The target is a site-specific DNA-methyltransferase (adenine-specific).

Target sequence: MLKLDEKKIRKGKPIGLPYQGSKKKISKKIIEIIKQNFGTDKPIYDIFGGGGAITAECILNGLEVHYNDLDKDITNAFERVVSQDREWIKSLIVSRTEFTEIKDKENKTTDDFLKLLINSFGNKKRDYLCSKEISDLKYNLAKEIIEKHDVFSGYKQTETYKRSIEKYKQLERLQQLERLEQLQQLQQLQKLNKIKATNKSYHTFSDVSGAILYLDPLMKEVTKKVILINSIVKSFMTGHLK

Starting binder sequence: MSLFERKFREIAAEAAELGDSVYDFFELQYITFQLSIKFDDDDDGDGDDEELEEEFISSMREALEVIKRVLQ

Predicted structure:
Amino acid sequence: MLKLDEKKIRKGKPIGLPYQGSKKKISKKIIEIIKQNFGTDKPIYDIFGGGGAITAECILNGLEVHYNDLDKDITNAFERVVSQDREWIKSLIVSRTEFTEIKDKENKTTDDFLKLLINSFGNKKRDYLCSKEISDLKYNLAKEIIEKHDVFSGYKQTETYKRSIEKYKQLERLQQLERLEQLQQLQQLQKLNKIKATNKSYHTFSDVSGAILYLDPLMKEVTKKVILINSIVKSFMTGHLK
Amino acid sequence: MSLFERKFREIAAEAAELGDSVYDFFELQYITFQLSIKFDDDDDGDGDDEELEEEFISSMREALEVIKRVLQ
Repeated sequence: MLKLDEKKIRKGKPIGLPYQGSKKKISKKIIEIIKQNFGTDKPIYDIFGGGGAITAECILNGLEVHYNDLDKDITNAFERVVSQDREWIKSLIVSRTEFTEIKDKENKTTDDFLKLLINSFGNKKRDYLCSKEISDLKYNLAKEIIEKHDVFSGYKQTETYKRSIEKYKQLERLQQLERLEQLQQLQQLQKLNKIKATNKSYHTFSDVSGAILYLDPLMKEVTKKVILINSIVKSFMTGHLK
Repeated sequence: MSLFERKFREIAAEAAELGDSVYDFFELQYITFQLSIKFDDDDDGDGDDEELEEEFISSMREALEVIKRVLQ
């Protein structure tokens, strides 16, 4: 019977890229369940790591983790964020015009990928943030705060934010600057130790033993699940014999 | 108890007969799935929860059969 003492769950915010299928909402619970039931002495393989929420939570809990995803776009984005400084993060907020120009490029860089991710509705990289008037006001306010203040110490305390909220107090949606909140989360990723992702097929993990293989529970490919489960069984059998 | 939970508990009961660590493996998969469904940010109707549940149960049954073969 798996146990979870919820009082032991790490108190901090979960972190990771705002990528589709993000596990930020569940990462803290998953890692605490692993810690309480399987111990803390085995490496964890985040095989379908995506935006890195499970990987980051492992690191924040002092666990050894291996970050893998076949999609190089997302792992390059994660590594790029971790490897750059906080001044570079400020460049990820772009205007509607810039977003359209990036969308129209034939060959997109990792920075282009991140700009599309951060500035899109639902973080889906397709459409710029909706309501043109509100999102353009939010863009202008965000850029002014970045220009005049230390945005990573919080934006709601700044004189620029307070003045703007008083001026536009009837516009409730203007009170939350989601893109600045995302930059603060990205800055938290930069505090992690450097991590190198792998981009290996899940088949390469079938022979790993003495480790915890984390799987994406919503993955539809039954064959992938069966192959990885067989590797997990071999790991359990080897561990019990020792 | 829903049909989904009942089907999973049949699998979990069979897993428990094989050993506590086998049961714990399946229970972790079930809890992880339940958390993922509950907190899915992409809940726009693109995925049918019943379809995902059927695929999950099928995957867990197949995994159990693989484990049985390895242990024989």

All structures and binding effects described here are predicted by computation, and none has been measured.

## Candidate 1

Our template, the best design so far, is the starting binder. Its Leu28 touches the target's Leu2 and Phe38, its Leu35 Ile26 and Lys29, and its Val66 Asn230. True or false: with Leu28Ile + Leu35Val + Val66Leu, predicted binding falls below the template's.

True, it falls. No reliable pose emerges, so we can only speculate that the β-branched isoleucine and valine suit the binder's second helix less well than leucine.

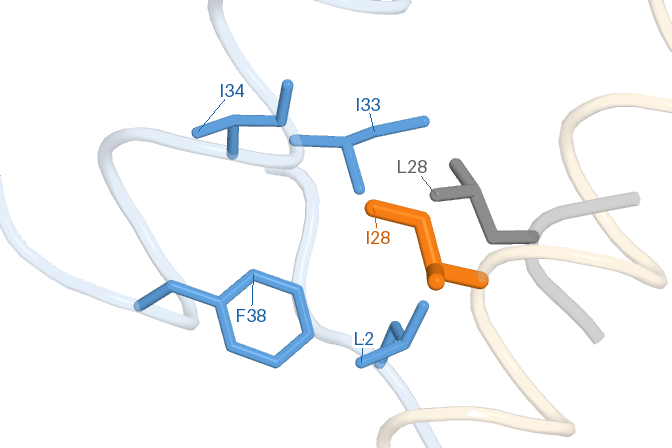
Leu28Ile near the target's Leu2, Ile33, Ile34 and Phe38, with the old side chain gray, the new one orange and target residues blue. Dashes in these pictures mark polar contacts in a single prediction; the description keeps to bonds found in a majority of the models.

## Candidate 2

The binder's Phe33 rests against the target's Leu218, and Leu35 against Ile26 and Lys29. Would Phe33Met + Leu35Gln strengthen the grip?

No, the predicted grip weakens, and the pose is uncertain. Polar glutamine may be a poor partner for the target's Ile26.

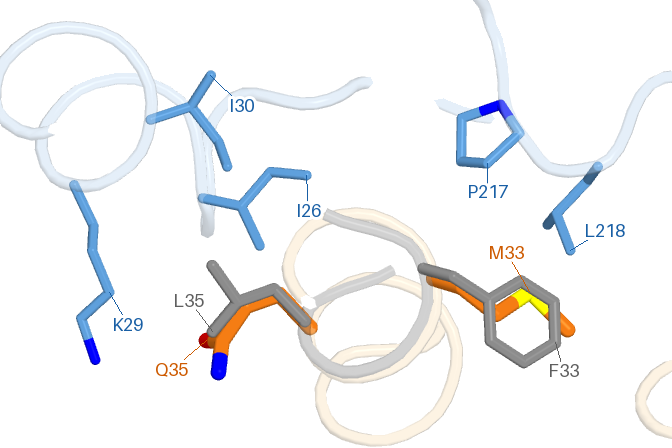
Leu35Gln + Phe33Met near the target's Ile26, Lys29 and Leu218.

## Candidate 3

Binder Ile31 meets target Leu2, Leu52 grazes Leu218 and Lys220, and Val66 meets Asn230. Can you tell me whether Ile31Thr + Leu52Phe + Val66Ile binds less or more avidly?

About equally, by prediction, though without a trustworthy pose to explain why. The template stays.

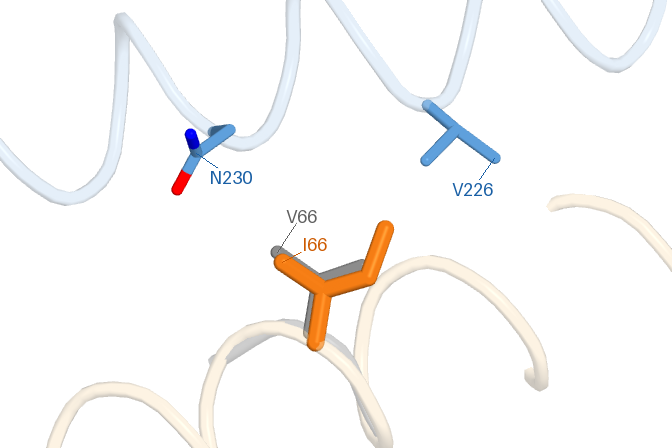
Val66Ile, overlaid on the earlier pose, near the target's Val226 and Asn230.

## Candidate 4

The binder's Phe25 lies against the target's Ile229, Ile232 and Phe236, while Leu52 hardly reaches the target. Does Phe25Ile + Leu52Lys make a weaker binder?

No, a stronger one is predicted, and it becomes the template. Ile25 keeps only target Ile232, Lys52 has no lasting partner, and binder Ser21 stops leaning on target His240. These losses do not explain the gain, though lysine may suit an exposed position better than leucine.

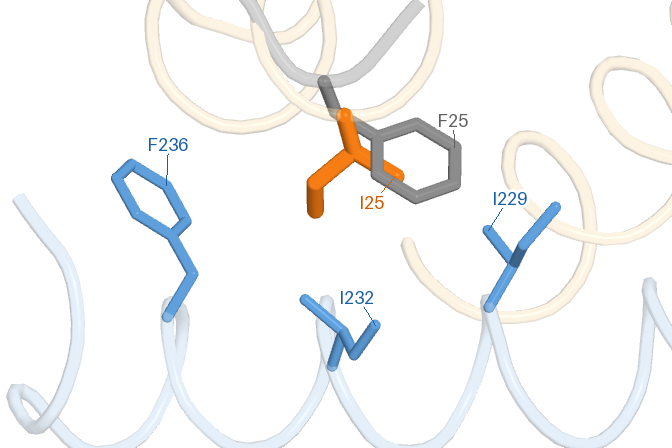
Phe25Ile near the target's Ile229, Ile232 and Phe236.

## Candidate 5

Binder Asp24 sits against target Leu2 and Phe38, and Thr32 against Ile30, Tyr214 and Pro217. True or false: with Asp24Arg + Thr32Ser, the binder no longer matches the template.

False; it is predicted to bind far better, and both substitutions carry forward. Arg24 keeps the old partners and hydrogen-bonds to the backbone of target Asn37, while Ser32 retains only Pro217. Binder Tyr23 gains a hydrogen bond to target Met1's backbone. Arginine's long stem plausibly suits these greasy neighbours better than a short carboxylate, although serine may share the credit.

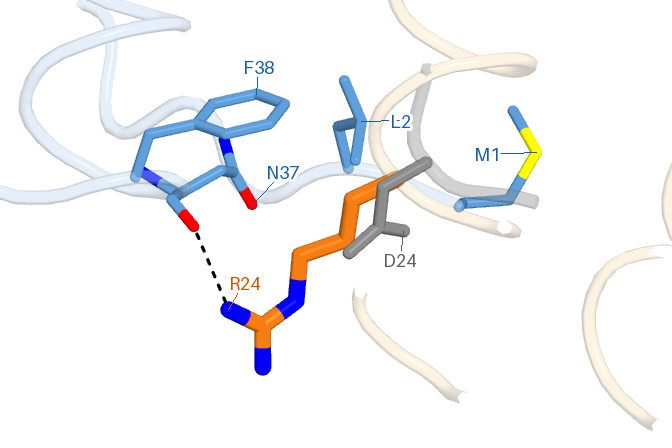
Asp24Arg near the target's Met1, Leu2, Asn37 and Phe38.

## Candidate 6

The binder's Gln29 touches the target's Leu228, Phe39 touches Lys25 and Ile26, and Asp43, in a loop, has no steady partner. Would Gln29Leu + Phe39Tyr + Asp43Gly tighten binding?

No, modelled binding weakens. Leu29 reaches target Leu215 and Ile229, Tyr39 keeps the same neighbours, and Gly43 stays free. The pose shifts, so the new hydrophobic contacts may come at a cost to the overall fit.

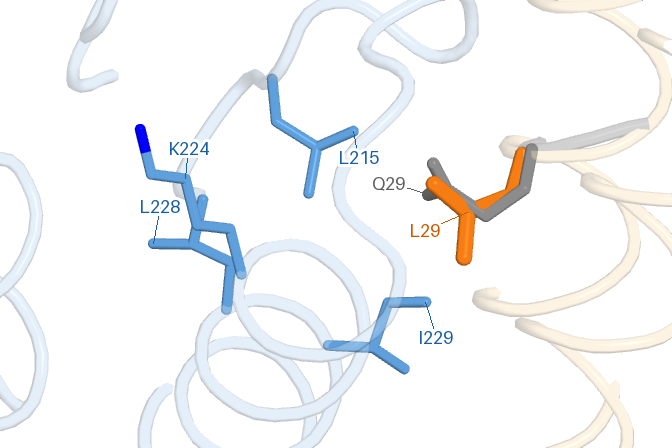
Gln29Leu near the target's Leu215, Leu228 and Ile229.

## Candidate 7

Binder Phe39 still meets target Lys25 and Ile26, Asp43 is free, and Val70 touches Val233. Does Phe39Tyr + Asp43Gly + Val70Glu bind less or more avidly?

More avidly, the prediction says, and this is our new template. Glu70 hydrogen-bonds to target Asn230 and forms a salt bridge with Lys234. The pose shifts, bringing binder Ile25 against target Val233 and Phe236. Candidate 6 shares the other two substitutions, so the difference points to gaining Glu70, keeping Gln29, or both.

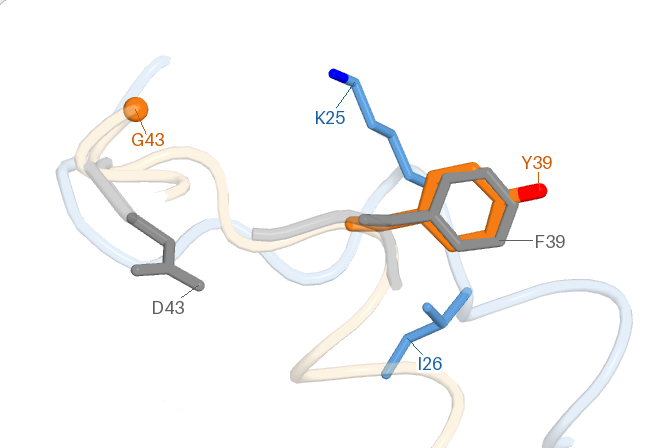
Phe39Tyr + Asp43Gly with the target's Lys25 and Ile26.

## Candidate 8

The binder's Arg24 engages the target's Leu2, Phe38 and Asn37 backbone, and Leu35 covers Ile26, Lys29 and Ile30. Does Arg24Ala + Leu35Ala weaken the binder?

Yes, predicted binding is far weaker. Ala24 keeps only target Phe38, and Ala35 only Ile26. Methyl groups presumably cover too little surface, and the hydrogen bond is gone.

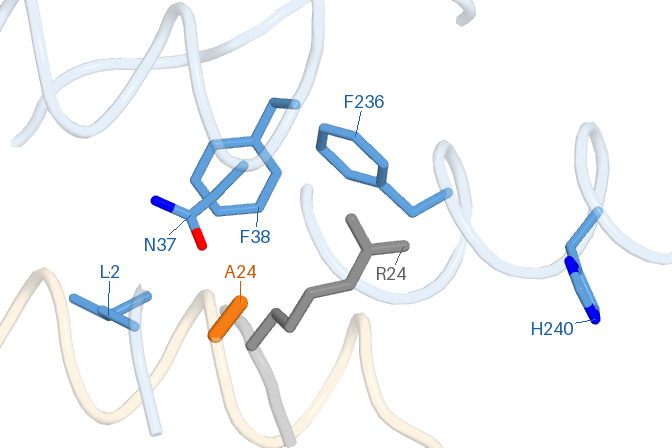
Arg24Ala near the target's Leu2, Asn37 and Phe38.

## Candidate 9

Binder Leu28 now nestles against target Ile34 and Phe38, and Val66 against Asn230. True or false: Leu28Phe + Val66Leu binds less well than the template.

False; it is expected to bind about as well, and the template stays. Phe28 adds target Leu2, Ile30, Ile33 and Tyr214, and Leu66 keeps Asn230, but binder Ile25 loses target Phe38. The ring seems to fit without a net benefit.

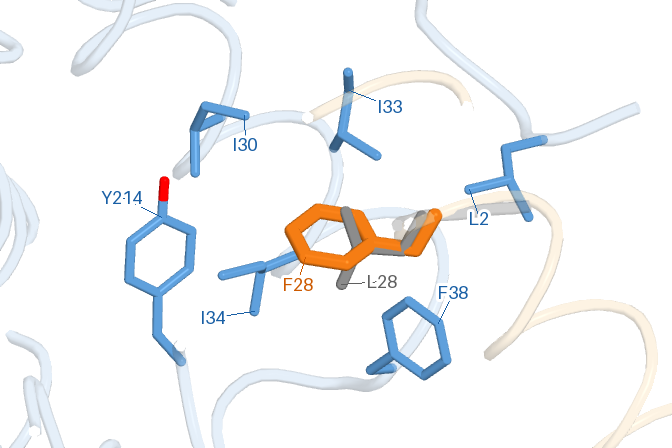
Leu28Phe among the target's Leu2, Ile30, Ile33, Ile34, Phe38 and Tyr214.

## Candidate 10

In the binder's first helix, Arg9 skims the target's Met1; in its second, Phe26 meets Ile229 and Phe33 meets Leu218. Would Arg9Glu + Phe26Ile + Phe33Gly improve the hold?

No, the computed hold is much weaker, with no dependable pose. Losing both rings may strip away packing, and glycine tends to destabilize a helix.

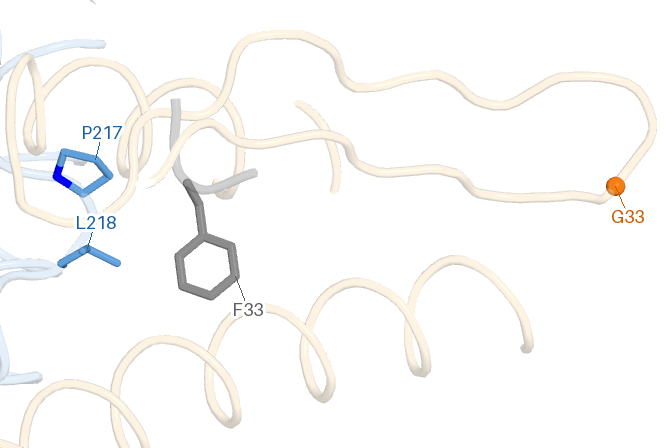
Phe33Gly, overlaid on the earlier pose, near the target's Pro217 and Leu218.

## Candidate 11

Binder Leu28 contacts target Ile34 and Phe38, and Phe33 contacts Leu218. Would you expect Leu28Trp + Phe33Asn to bind less or more avidly?

Far less avidly, in the model, and the pose is unresolved. Tryptophan may overfill a space that accepts phenylalanine, or asparagine, a poor helix former, may be responsible.

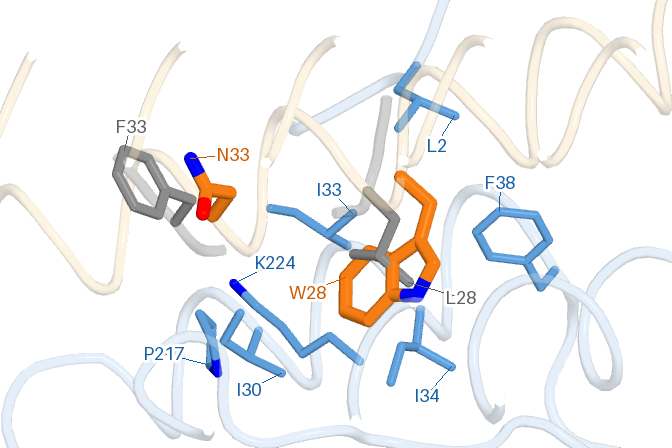
Leu28Trp + Phe33Asn near the target's Ile34, Phe38 and Pro217.

## Candidate 12

The binder's Phe33 leans on the target's Leu218, and Glu62 on Val226. Does Phe33Arg + Glu62Gly make a weaker binder?

No, predicted binding is about unchanged, and we keep the template. Arg33 only brushes target Pro217 and Leu218, and Gly62 scarcely reaches Val226. Position 33 apparently can do without its ring, so that loss alone is unlikely to explain the earlier setbacks.

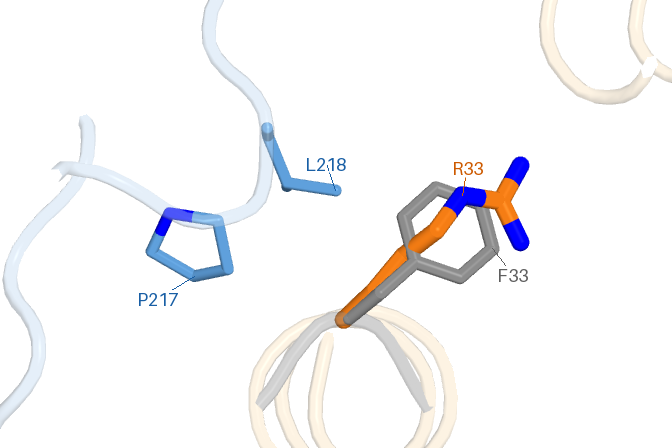
Phe33Arg near the target's Pro217 and Leu218.

## Candidate 13

Binder Phe26 touches target Ile229, Leu28 touches Ile34 and Phe38, and Tyr39 touches Lys25 and Ile26. True or false: Phe26Gln + Leu28Ser + Tyr39Arg falls short of the template.

True, its predicted binding is far worse, and no convincing pose appears. Polar groups probably serve these hydrophobic patches badly, and arginine may repel target Lys25.

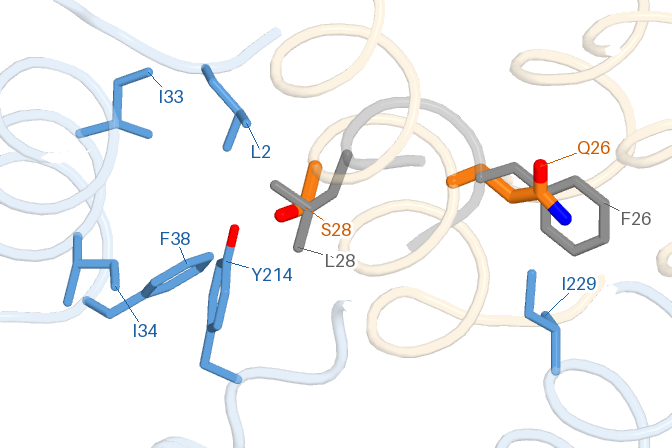
Leu28Ser + Phe26Gln near the target's Ile34, Phe38 and Ile229.

## Candidate 14

The binder's Tyr39 lies along the target's Lys25 and Ile26, while Glu70 bonds with Asn230 and Lys234. Would Tyr39Asp + Glu70Leu strengthen the grip?

No, the modelled grip weakens. Asp39 keeps only target Lys25, and Leu70 trades the polar bonds for contact with Val233. The pose shifts, and binder Ile25 loses target Val233 and Phe236. This fits a useful role for Glu70, though the missing ring may matter too.

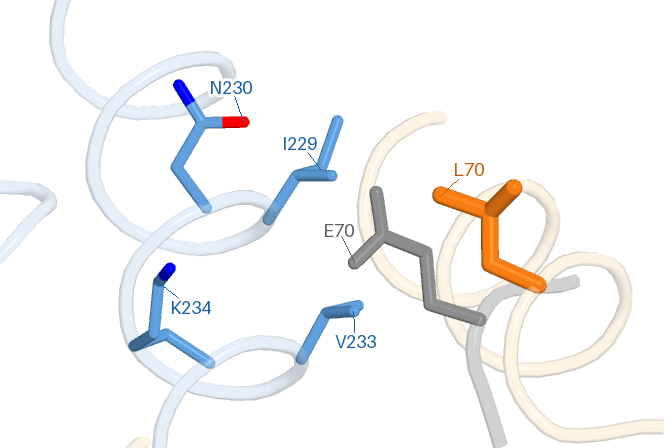
Glu70Leu near the target's Asn230, Val233 and Lys234.

## Candidate 15

Binder Ile25 sits among target Phe38, Ile232, Val233 and Phe236, and Val66 meets Asn230. Tell me, does Ile25Phe + Val66Leu bind less or more avidly?

Much less avidly, by prediction. Phe25 reaches only target Leu228 and Ile232, Leu66 turns to Ile229, and binder Phe26 and Met60 both lose Ile229. Since candidate 9 tolerates Val66Leu, the likelier cause is a ring too bulky for this site.

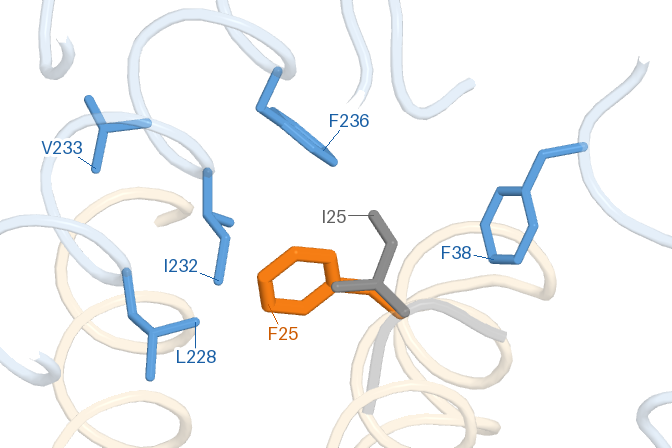
Ile25Phe near the target's Phe38, Leu228, Ile232, Val233 and Phe236.

## Candidate 16

The binder's Arg24 meets the target's Leu2, Phe38 and Asn37 backbone, Ser32 meets Pro217, and Glu55 meets Lys220 and Val222. Does Arg24His + Ser32Glu + Glu55Gln weaken binding?

Yes, greatly, according to the prediction. His24 keeps target Leu2 and Phe38 but loses the hydrogen bond, and binder Tyr23 loses its bond to target Met1. Glu32 brings a charge against target Ile30, Tyr214 and Pro217, probably at a cost, while Gln55 drifts from its partners.

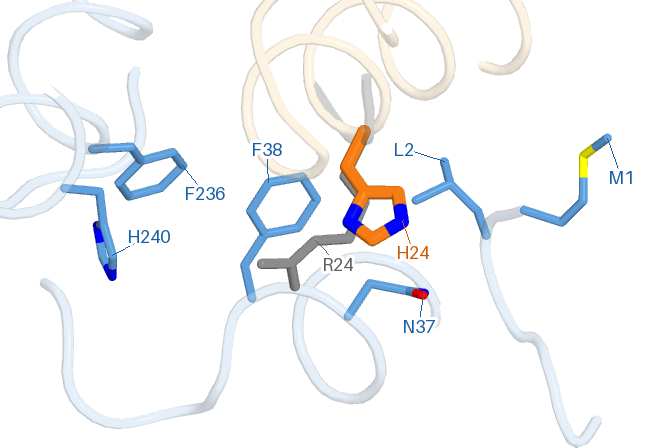
Arg24His near the target's Met1, Leu2, Asn37 and Phe38.

## Candidate 17

Binder Arg9 grazes target Met1, and Ser59 touches Lys225. True or false: Arg9Tyr + Ser59Ala binds less well than the template.

False; computed binding is about the same, so the template stands. Tyr9 finds no steady partner, and Ala59 keeps target Lys225. Binder Glu27 gains a hydrogen bond to target Leu2's backbone as Tyr23 loses its own to Met1, perhaps an even trade.

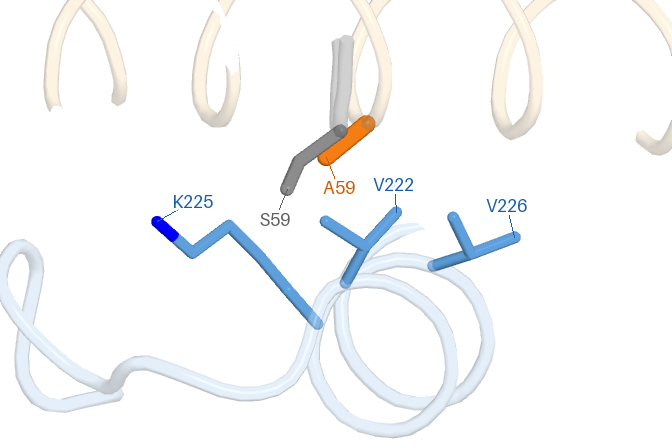
Ser59Ala near the target's Val222, Lys225 and Val226.

## What the target wants

The best design is candidate 7, predicted to bind far better than the start, with a confidently modelled interface. It carries Asp24Arg + Phe25Ile + Thr32Ser + Phe39Tyr + Asp43Gly + Leu52Lys + Val70Glu.

Final binder sequence: MSLFERKFREIAAEAAELGDSVYRIFELQYISFQLSIKYDDDGDGDGDDEEKEEEFISSMREALEVIKRELQ

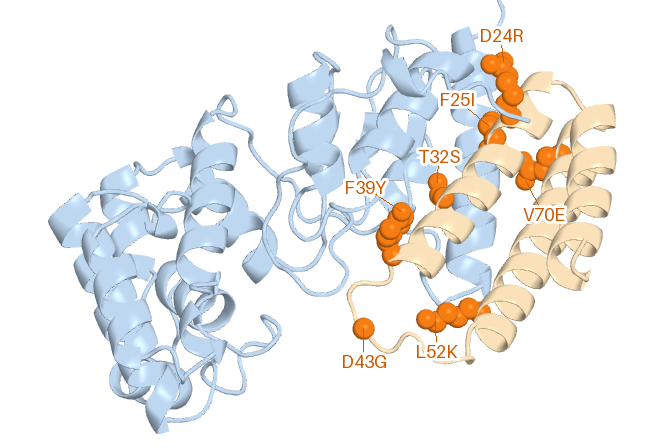
The final complex, with the target pale blue, the binder pale orange and side chains that differ from the start as orange spheres.

The binder's second and third helices carry the interface. Because substitutions come in groups, each preference is an inference. In the second helix, the predictions favor arginine at 24 to reach the target's Asn37 backbone, compact isoleucine at 25, and leucine or phenylalanine at 28 against target Ile34 and Phe38. They favor small serine at 32, leucine at 35 beside target Ile26, and aromatic rings at 26 and 39. In the third helix, they favor glutamate at 70, facing target Asn230 and Lys234.

Binder positions 9, 33, 59 and 62 appear more forgiving. The predictions argue against shortening Arg24 or Leu35, restoring a ring at 25, placing a charge at 32, and making the hydrophobic contacts at 26, 28 and 35 polar.